# Minibinder variants against a Halohasta DUF7344 domain-containing protein

The target is a DUF7344 domain-containing protein from Halohasta.

Target sequence: MSNSHPPTQTDASTLLTDTIRRRICSILTDPDPPVSERDLAGELAARCLDTPANEITPDQRQQQLIQLHHHQLPKLADYGLVTYDQSMRTVSITDAGREALAAVSDGQQNPRAAVTVTN

Starting binder: SPEEFEEARRKIYELAKKYGAEVKESDFEGWSYFGVRLPPEVPLEKAYKIHEEFKEAMKPYEAMVNIDVMGFPKEIAVYVKN

Here is the predicted structure of the unmutated complex.
């Protein structure tokens, strides 16, 4: 068995000290409906590259998408900060995620950029 | 190429074994993920050195190598195009 215990609530807040995970949660706070992981990948790429979302290339989006799908979204879901529906490929922030984001955010620099929600 | 992918995969498992790390594998949209989970006793400084070793090993391949030290366990996340 693992040589350590499962994550705690303190561990959840620590998870969002990571800049990439903080950006993921920030993107998810504006739109209310579930966000597709592909749309999230595009917006995350835009923020990481300081580039308008409509200028993100397919390769740039894919690089974020594979990391979201394999690592970041499952990790955030394991800590209870998002709900990740892998079959629908959608994600929503939880109340715990909003609380953790608030606890680590300084100045509340939430972007106002529109997140394209696709059906 | 398939030969290059299998060589990269072999190197990932050799390095993981060297450090006693477990590997989780999955595939998605033409890329393979290798979650190299470091033992908890590995200190932060050593985790960064291991990260550099994985980056060096993966240079010949179409790959990305990240580290996650804020989650548990510490992990080297390797993505190789399949």
């Amino acid at each position: 068995m693992s040589n350590s215990h499962p994550p705690t609530q303190t561990d959840a807040s620590t998870l969002l000290t990571d800049t990439i995970r903080r950006r993921i949660c920030s993107i998810l706070t504006d739109p209310d409906p579930p966000v597709s992981e592909r749309d999230l990948a595009g917006e995350l790429a835009a923020r990481c590259l300081d580039t308008p979302a409509n200028e993100i290339t397919p390769d740039q989006r894919q690089q974020q998408l594979i990391q979201l799908h394999h690592h970041q979204l499952p990790k955030l879901a394991d800590y209870g900060l998002v709900t990740y529906d892998q079959s629908m490929r959608t994600v929503s922030i939880t109340d715990a995620g909003r609380e953790a984001l608030a606890a680590v955010s300084d100045g509340q620099q939430n972007p106002r950029a529109a997140v394209t929600v696709t059906n | 190429s398939p030969e290059e992918f299998e060589e990269a995969r072999r190197k990932i498992y050799e390095l993981a074994k060297k450090y006693g790390a477990e590997v989780k594998e999955s595939d998605f949209e033409g890329w393979s993920y290798f979650g190299v989970r470091l033992p908890p006793e590995v200190p932060l400084e050593k985790a960064y050195k291991i990260h550099e070793e994985f980056k060096e090993a993966m240079k010949p391949y179409e790959a990305m190598v990240n580290i996650d030290v804020m989650g548990f366990p510490k992990e080297i996340a390797v993505y190789v195009k399949n």

All structures and binding outcomes here are computer predictions, not measurements.

## 1. Phe28→Asp, Glu75→Arg, Tyr79→Met

With Phe28→Asp, Glu75→Arg and Tyr79→Met, the binder is predicted to bind much more weakly than its parent, the starting design. In the parent's strands, Phe28 lies against target Leu65, Ile66, His69, His70 and Arg89, Glu75 hydrogen-bonds to target His71, and Tyr79 covers target Ile66, Gln67 and His70. The variant has no reliable placement, and no single replacement can be blamed.

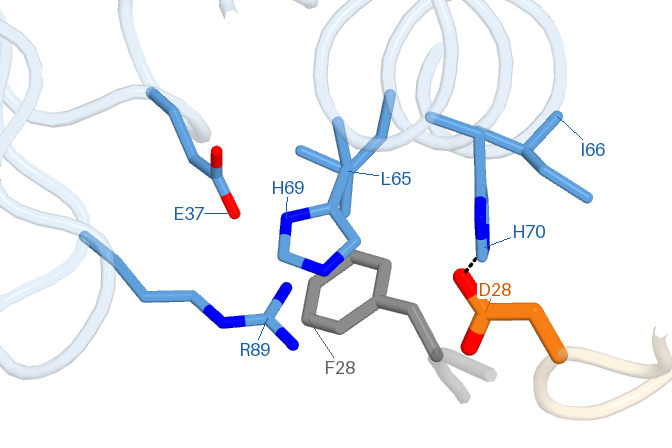
Phe28→Asp near target Leu65, Ile66, His69, His70 and Arg89, with the old side chain gray, the new one orange and target residues blue. Dashes in these pictures mark polar contacts in a single prediction; the description keeps to bonds found in a majority of the models.

## 2. Phe28→Asp

Alone, Phe28→Asp is predicted to bind worse. Aspartate touches target Ile66 and hydrogen-bonds to His70, but gives up Leu65, His69 and Arg89. The binder shifts, and its Glu29 loses a salt bridge to target Arg89. A small, charged group probably cannot replace the ring's broad nonpolar surface.

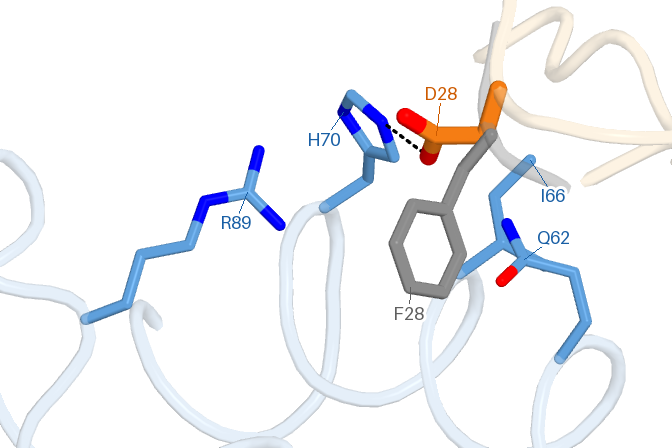
Phe28→Asp near target Gln62, Ile66, His70 and Arg89, with the old binder laid onto the new pose.

## 3. Ser26→Asn, Asp27→Pro, Tyr79→His

Combining Ser26→Asn, Asp27→Pro and Tyr79→His gives a variant predicted to bind more weakly. In the first strand, Asn26 touches target His70 without serine's hydrogen bond, while position 27 still only grazes it. Binder His79 keeps tyrosine's partners, though the pose moves. The lost bond or proline's strain on a strand could contribute, but neither is isolated.

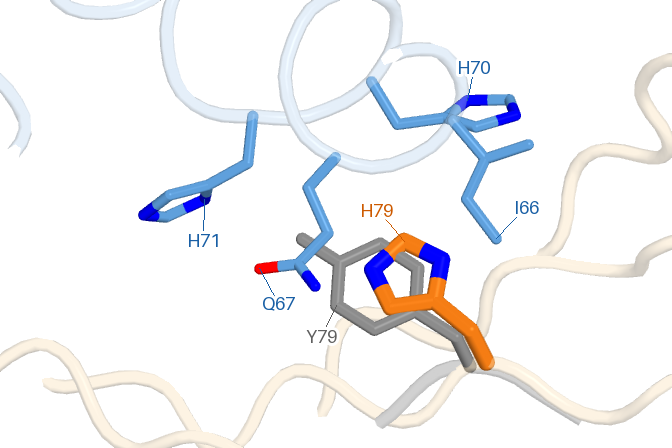
Tyr79→His beside target Ile66, Gln67, His70 and His71.

## 4. Tyr79→Arg

Tyr79→Arg is predicted to bind far worse. The binder's tyrosine rests on the target helix bearing Ile66, Gln67 and His70, whereas the arginine variant cannot be placed with confidence. A flexible, positively charged chain seems a poor substitute for a flat ring here.

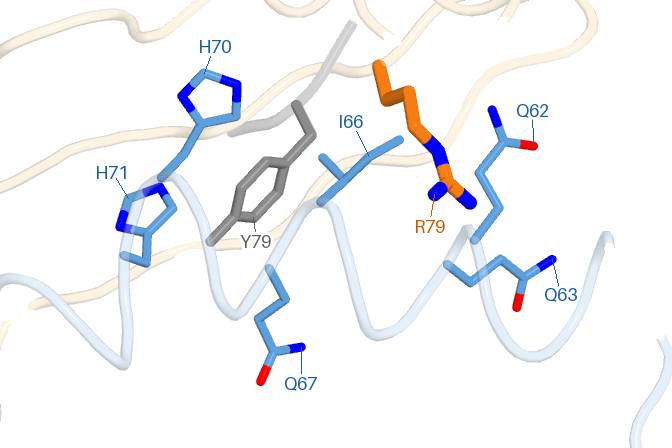
Tyr79→Arg among target Gln62, Gln63, Ile66, Gln67, His70 and His71.

## 5. Trp31→Ile

The binder is predicted to bind more weakly with Trp31→Ile, in its second strand. Both side chains meet target Ile66, but binder Met64 loses that contact, and binder Asn66 and Glu75 lose hydrogen bonds. A new bond from binder Tyr33 to target His71 does not compensate. Tryptophan's bulk may help seat the surrounding residues.

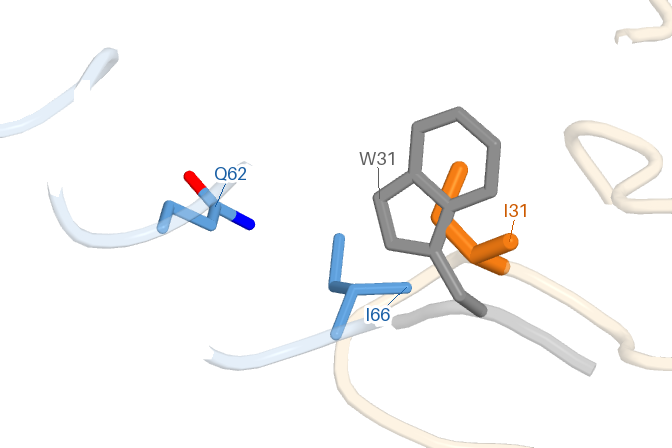
Trp31→Ile next to target Gln62 and Ile66.

## 6. Asp68→Leu

The loop replacement Asp68→Leu is predicted to bind much worse. The parent's aspartate forms a salt bridge with target Arg21 and a hydrogen bond with target His71. Leucine's side chain can make neither, which likely explains why no dependable pose emerges.

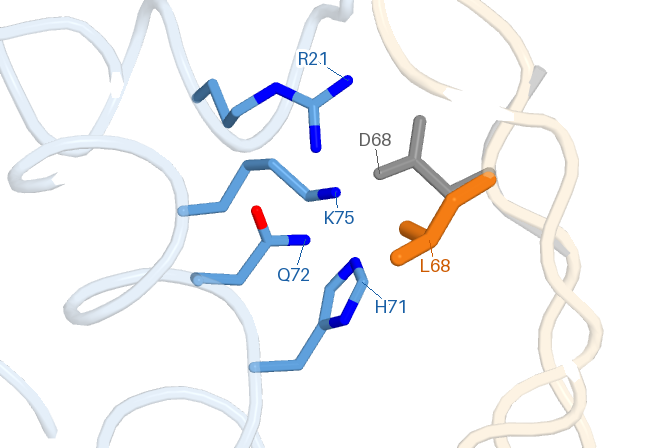
Asp68→Leu near target Arg21, His71, Gln72 and Lys75, with the variant laid onto the parent's pose.

## 7. Asn66→Met

Asn66→Met, also in a binder loop, is predicted to bind worse. Asparagine hydrogen-bonds to target Gln67, while methionine merely leans against it. The pairing of polar amides appears to be worth more than added nonpolar surface.

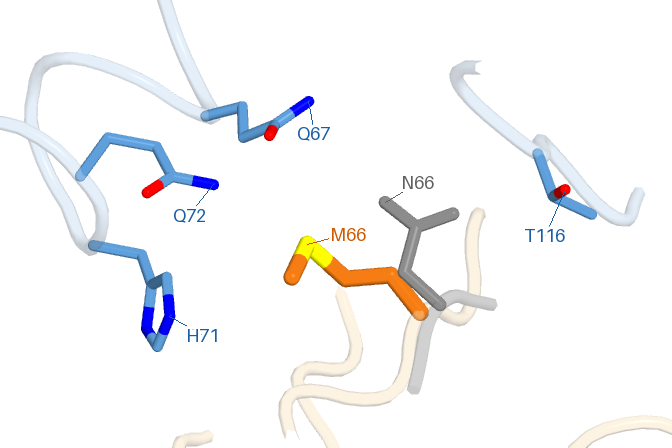
Asn66→Met with target Gln67, His71, Gln72 and Thr116.

## 8. Asp68→Trp, Met70→His, Glu75→Gln

A variant carrying Asp68→Trp, Met70→His and Glu75→Gln is predicted to bind far more weakly. Its position on the target is uncertain. It removes both binder carboxylates that hydrogen-bond to target His71, along with a loop methionine that only brushes target Thr14, Leu15, Thr17 and Arg21. Losing Asp68 is a plausible cause, given variant 6, but the effects are not separated.

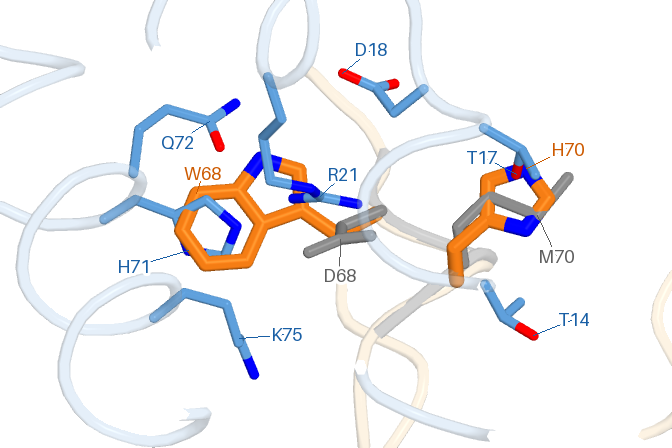
Met70→His and Asp68→Trp near target Thr14, Asp18, Arg21, His71 and Lys75, with the variant laid onto the parent's pose.

## 9. Phe28→Leu, Glu41→Tyr, Asp68→Met

Together, Phe28→Leu, Glu41→Tyr and Asp68→Met are predicted to bind much worse. Binder Glu41 is a loop residue that scarcely reaches target Asn3. The other replacements remove a well-embedded ring and the salt bridge to target Arg21. Either loss could matter, but without a trustworthy pose the new side chains cannot be judged individually.

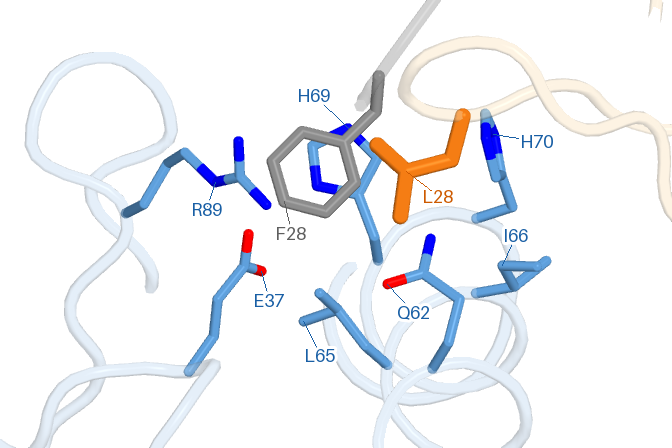
Phe28→Leu among target Leu65, Ile66, His69, His70 and Arg89.

## 10. Phe72→Trp

Phe72→Trp is predicted to bind about as well as the parent, and is not kept. This binder loop position loses its contact with target Ser4, retains a backbone hydrogen bond to target Tyr79 and adds another to target Lys75. The larger ring seems to offer little where the bonding runs through the backbone.

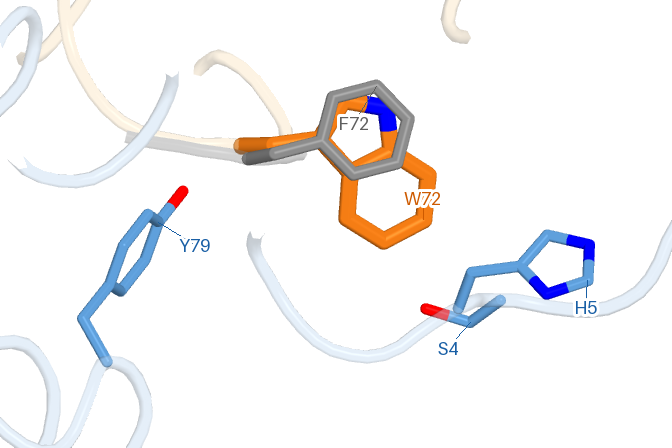
Phe72→Trp near target Ser4, His5 and Tyr79.

## 11. Tyr33→His

With Tyr33→His, in the second strand, the binder is predicted to bind far more weakly. Both rings sit against target His70, so the contacts do not explain the size of the drop.

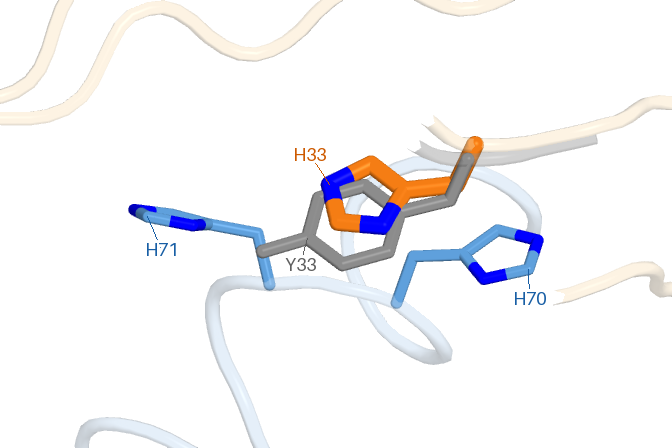
Tyr33→His beside target His70 and His71.

## 12. Phe28→Ile, Tyr33→Thr, Asp68→Glu

The combination of Phe28→Ile, Tyr33→Thr and Asp68→Glu is predicted to bind far worse. Of phenylalanine's target partners, Ile28 keeps only Ile66 and His70, and Thr33 hardly reaches either. Glu68 preserves the bonds to target Arg21 and His71. The pose shifts, taking binder Glu75 off His71 and bringing binder Glu62 near the like-charged target Asp59. Shrinking both aromatics is a likely cause, though not an isolated one.

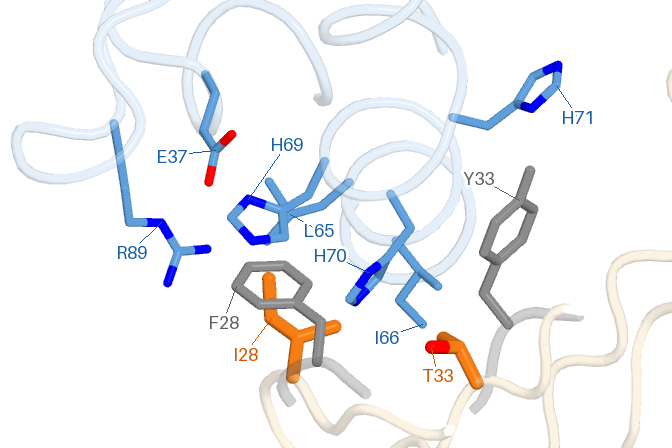
Phe28→Ile and Tyr33→Thr near target Leu65, Ile66, His69, His70, His71 and Arg89.

## 13. Tyr79→Gln

Tyr79→Gln is predicted to bind more weakly. Glutamine still meets target Ile66 and Gln67 but loses His70. Nearby, binder Tyr33 gains a hydrogen bond to target His71 as binder Glu75 loses its own. As with arginine, a flexible polar chain appears to cover this helix less well than tyrosine.

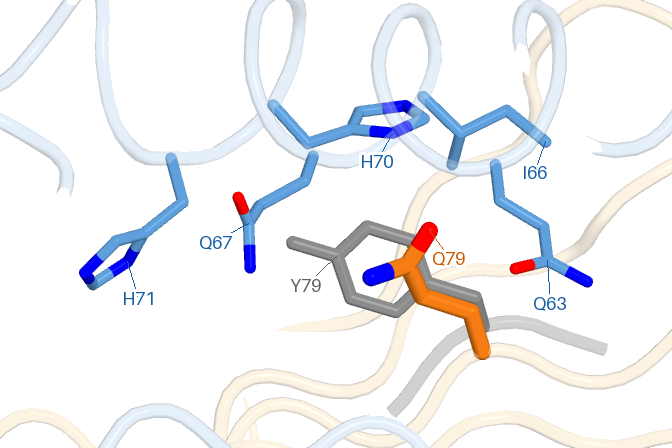
Tyr79→Gln among target Gln63, Ile66, Gln67, His70 and His71.

## 14. Tyr33→Ile

For Tyr33→Ile, the binder is predicted to bind worse. Isoleucine still touches target His70, but the pose moves, separating binder Phe28 from His70 and binder Met64 from target Ile66. Since histidine also falls short here, tyrosine's particular size and shape may matter more than simply being aromatic or hydrophobic.

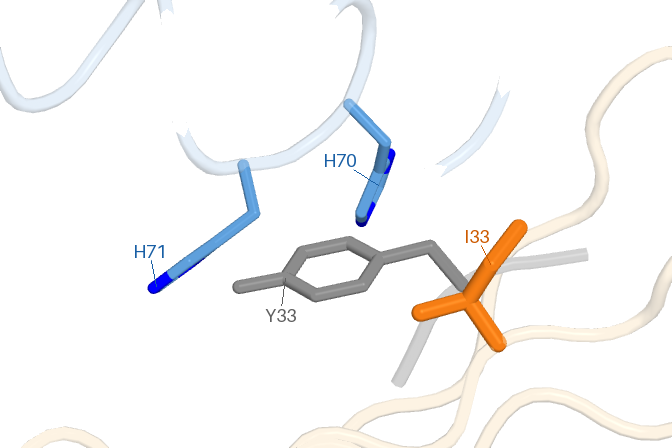
Tyr33→Ile next to target His70 and His71.

## 15. Met70→Gln

Met70→Gln is predicted to bind more tightly, and this variant becomes the parent. Where methionine only skims target Thr14, Leu15, Thr17 and Arg21, glutamine settles against Thr14, although binder Met64 loses touch with target Ile66. An amide may suit this largely polar patch better than a nonpolar side chain does.

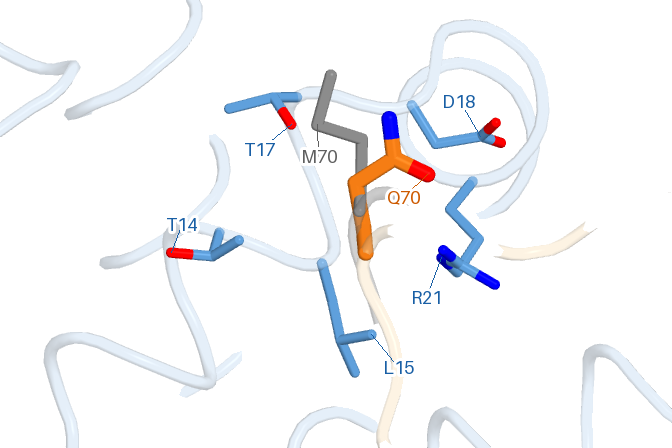
Met70→Gln near target Thr14, Leu15, Thr17, Asp18 and Arg21.

## 16. Glu6→Leu, Phe72→Gly, Ala77→Pro

Adding Glu6→Leu, Phe72→Gly and Ala77→Pro to the new parent gives a variant predicted to bind better, and all are kept. Position 6, in the binder's first helix, has no lasting target contact either way. In this parent, Phe72 touches target His5 and hydrogen-bonds through its backbone to target Lys75, whereas Gly72 only grazes target Tyr79. Pro77, in the fourth strand, rests against target His71, a contact alanine lacks.

The pose shifts so that binder Tyr33 replaces Glu75 in hydrogen-bonding to His71, and binder Met64 regains target Ile66. Closer enclosure of His71 may explain the gain, but no replacement can be credited alone.

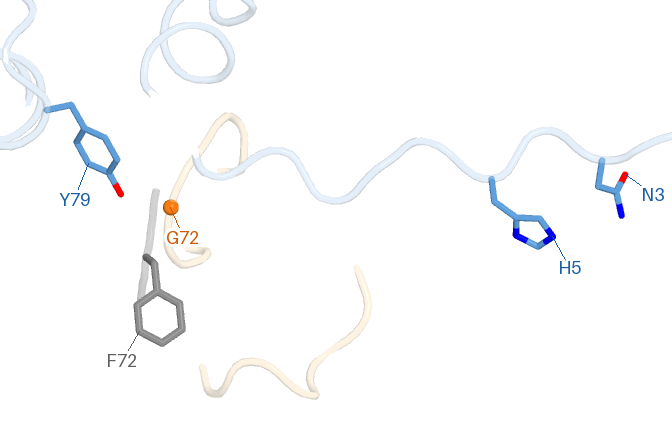
Phe72→Gly near target Asn3, His5 and Tyr79.

## The final design and what the target wants

Variant 16 is the best overall. It carries Glu6→Leu, Met70→Gln, Phe72→Gly and Ala77→Pro, and is predicted to bind much more tightly than the starting design, with a confidently modelled interface.

Final binder: SPEEFLEARRKIYELAKKYGAEVKESDFEGWSYFGVRLPPEVPLEKAYKIHEEFKEAMKPYEAMVNIDVQGGPKEIPVYVKN

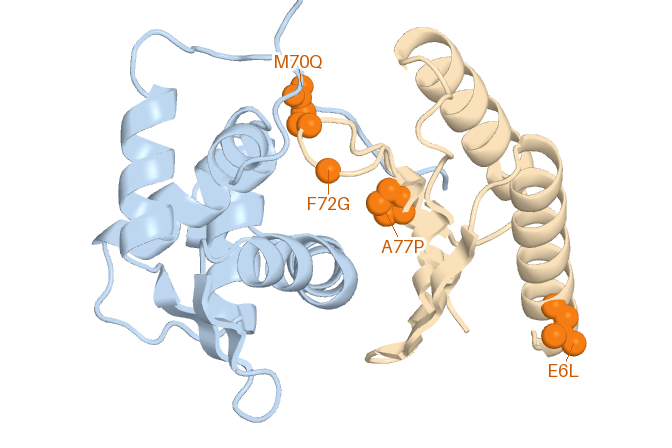
The final complex, with the target pale blue, the binder pale orange and side chains that differ from the start as orange spheres.

The predictions favor large aromatics against the target helix bearing Ile66, Gln67, His70 and His71. Binder Phe28, Trp31, Tyr33 and Tyr79 fill this role, and every single replacement tried at those positions is predicted to bind worse.

Around that core, they favor matched polar groups. Binder Asp68 supplies a carboxylate to target Arg21, His71 and, in the final pose, Lys75, despite lying near target Asp18. Binder Asn66 offers an amide to target Gln67, and binder Gln70, now against target Asp18, is preferred to methionine. Binder Ser26 hydrogen-bonds to target His70, while binder Glu29 forms salt bridges with target Arg38 and Arg89 and binder Glu75 with target Lys75, though none of these three is tested alone.

Binder position 72 appears tolerant, and glycine there is favored in company with Leu6 and Pro77. The changes to avoid, on these predictions, are shrinking the core aromatics, exchanging them for charged or flexible polar chains, and making binder positions 66 or 68 nonpolar.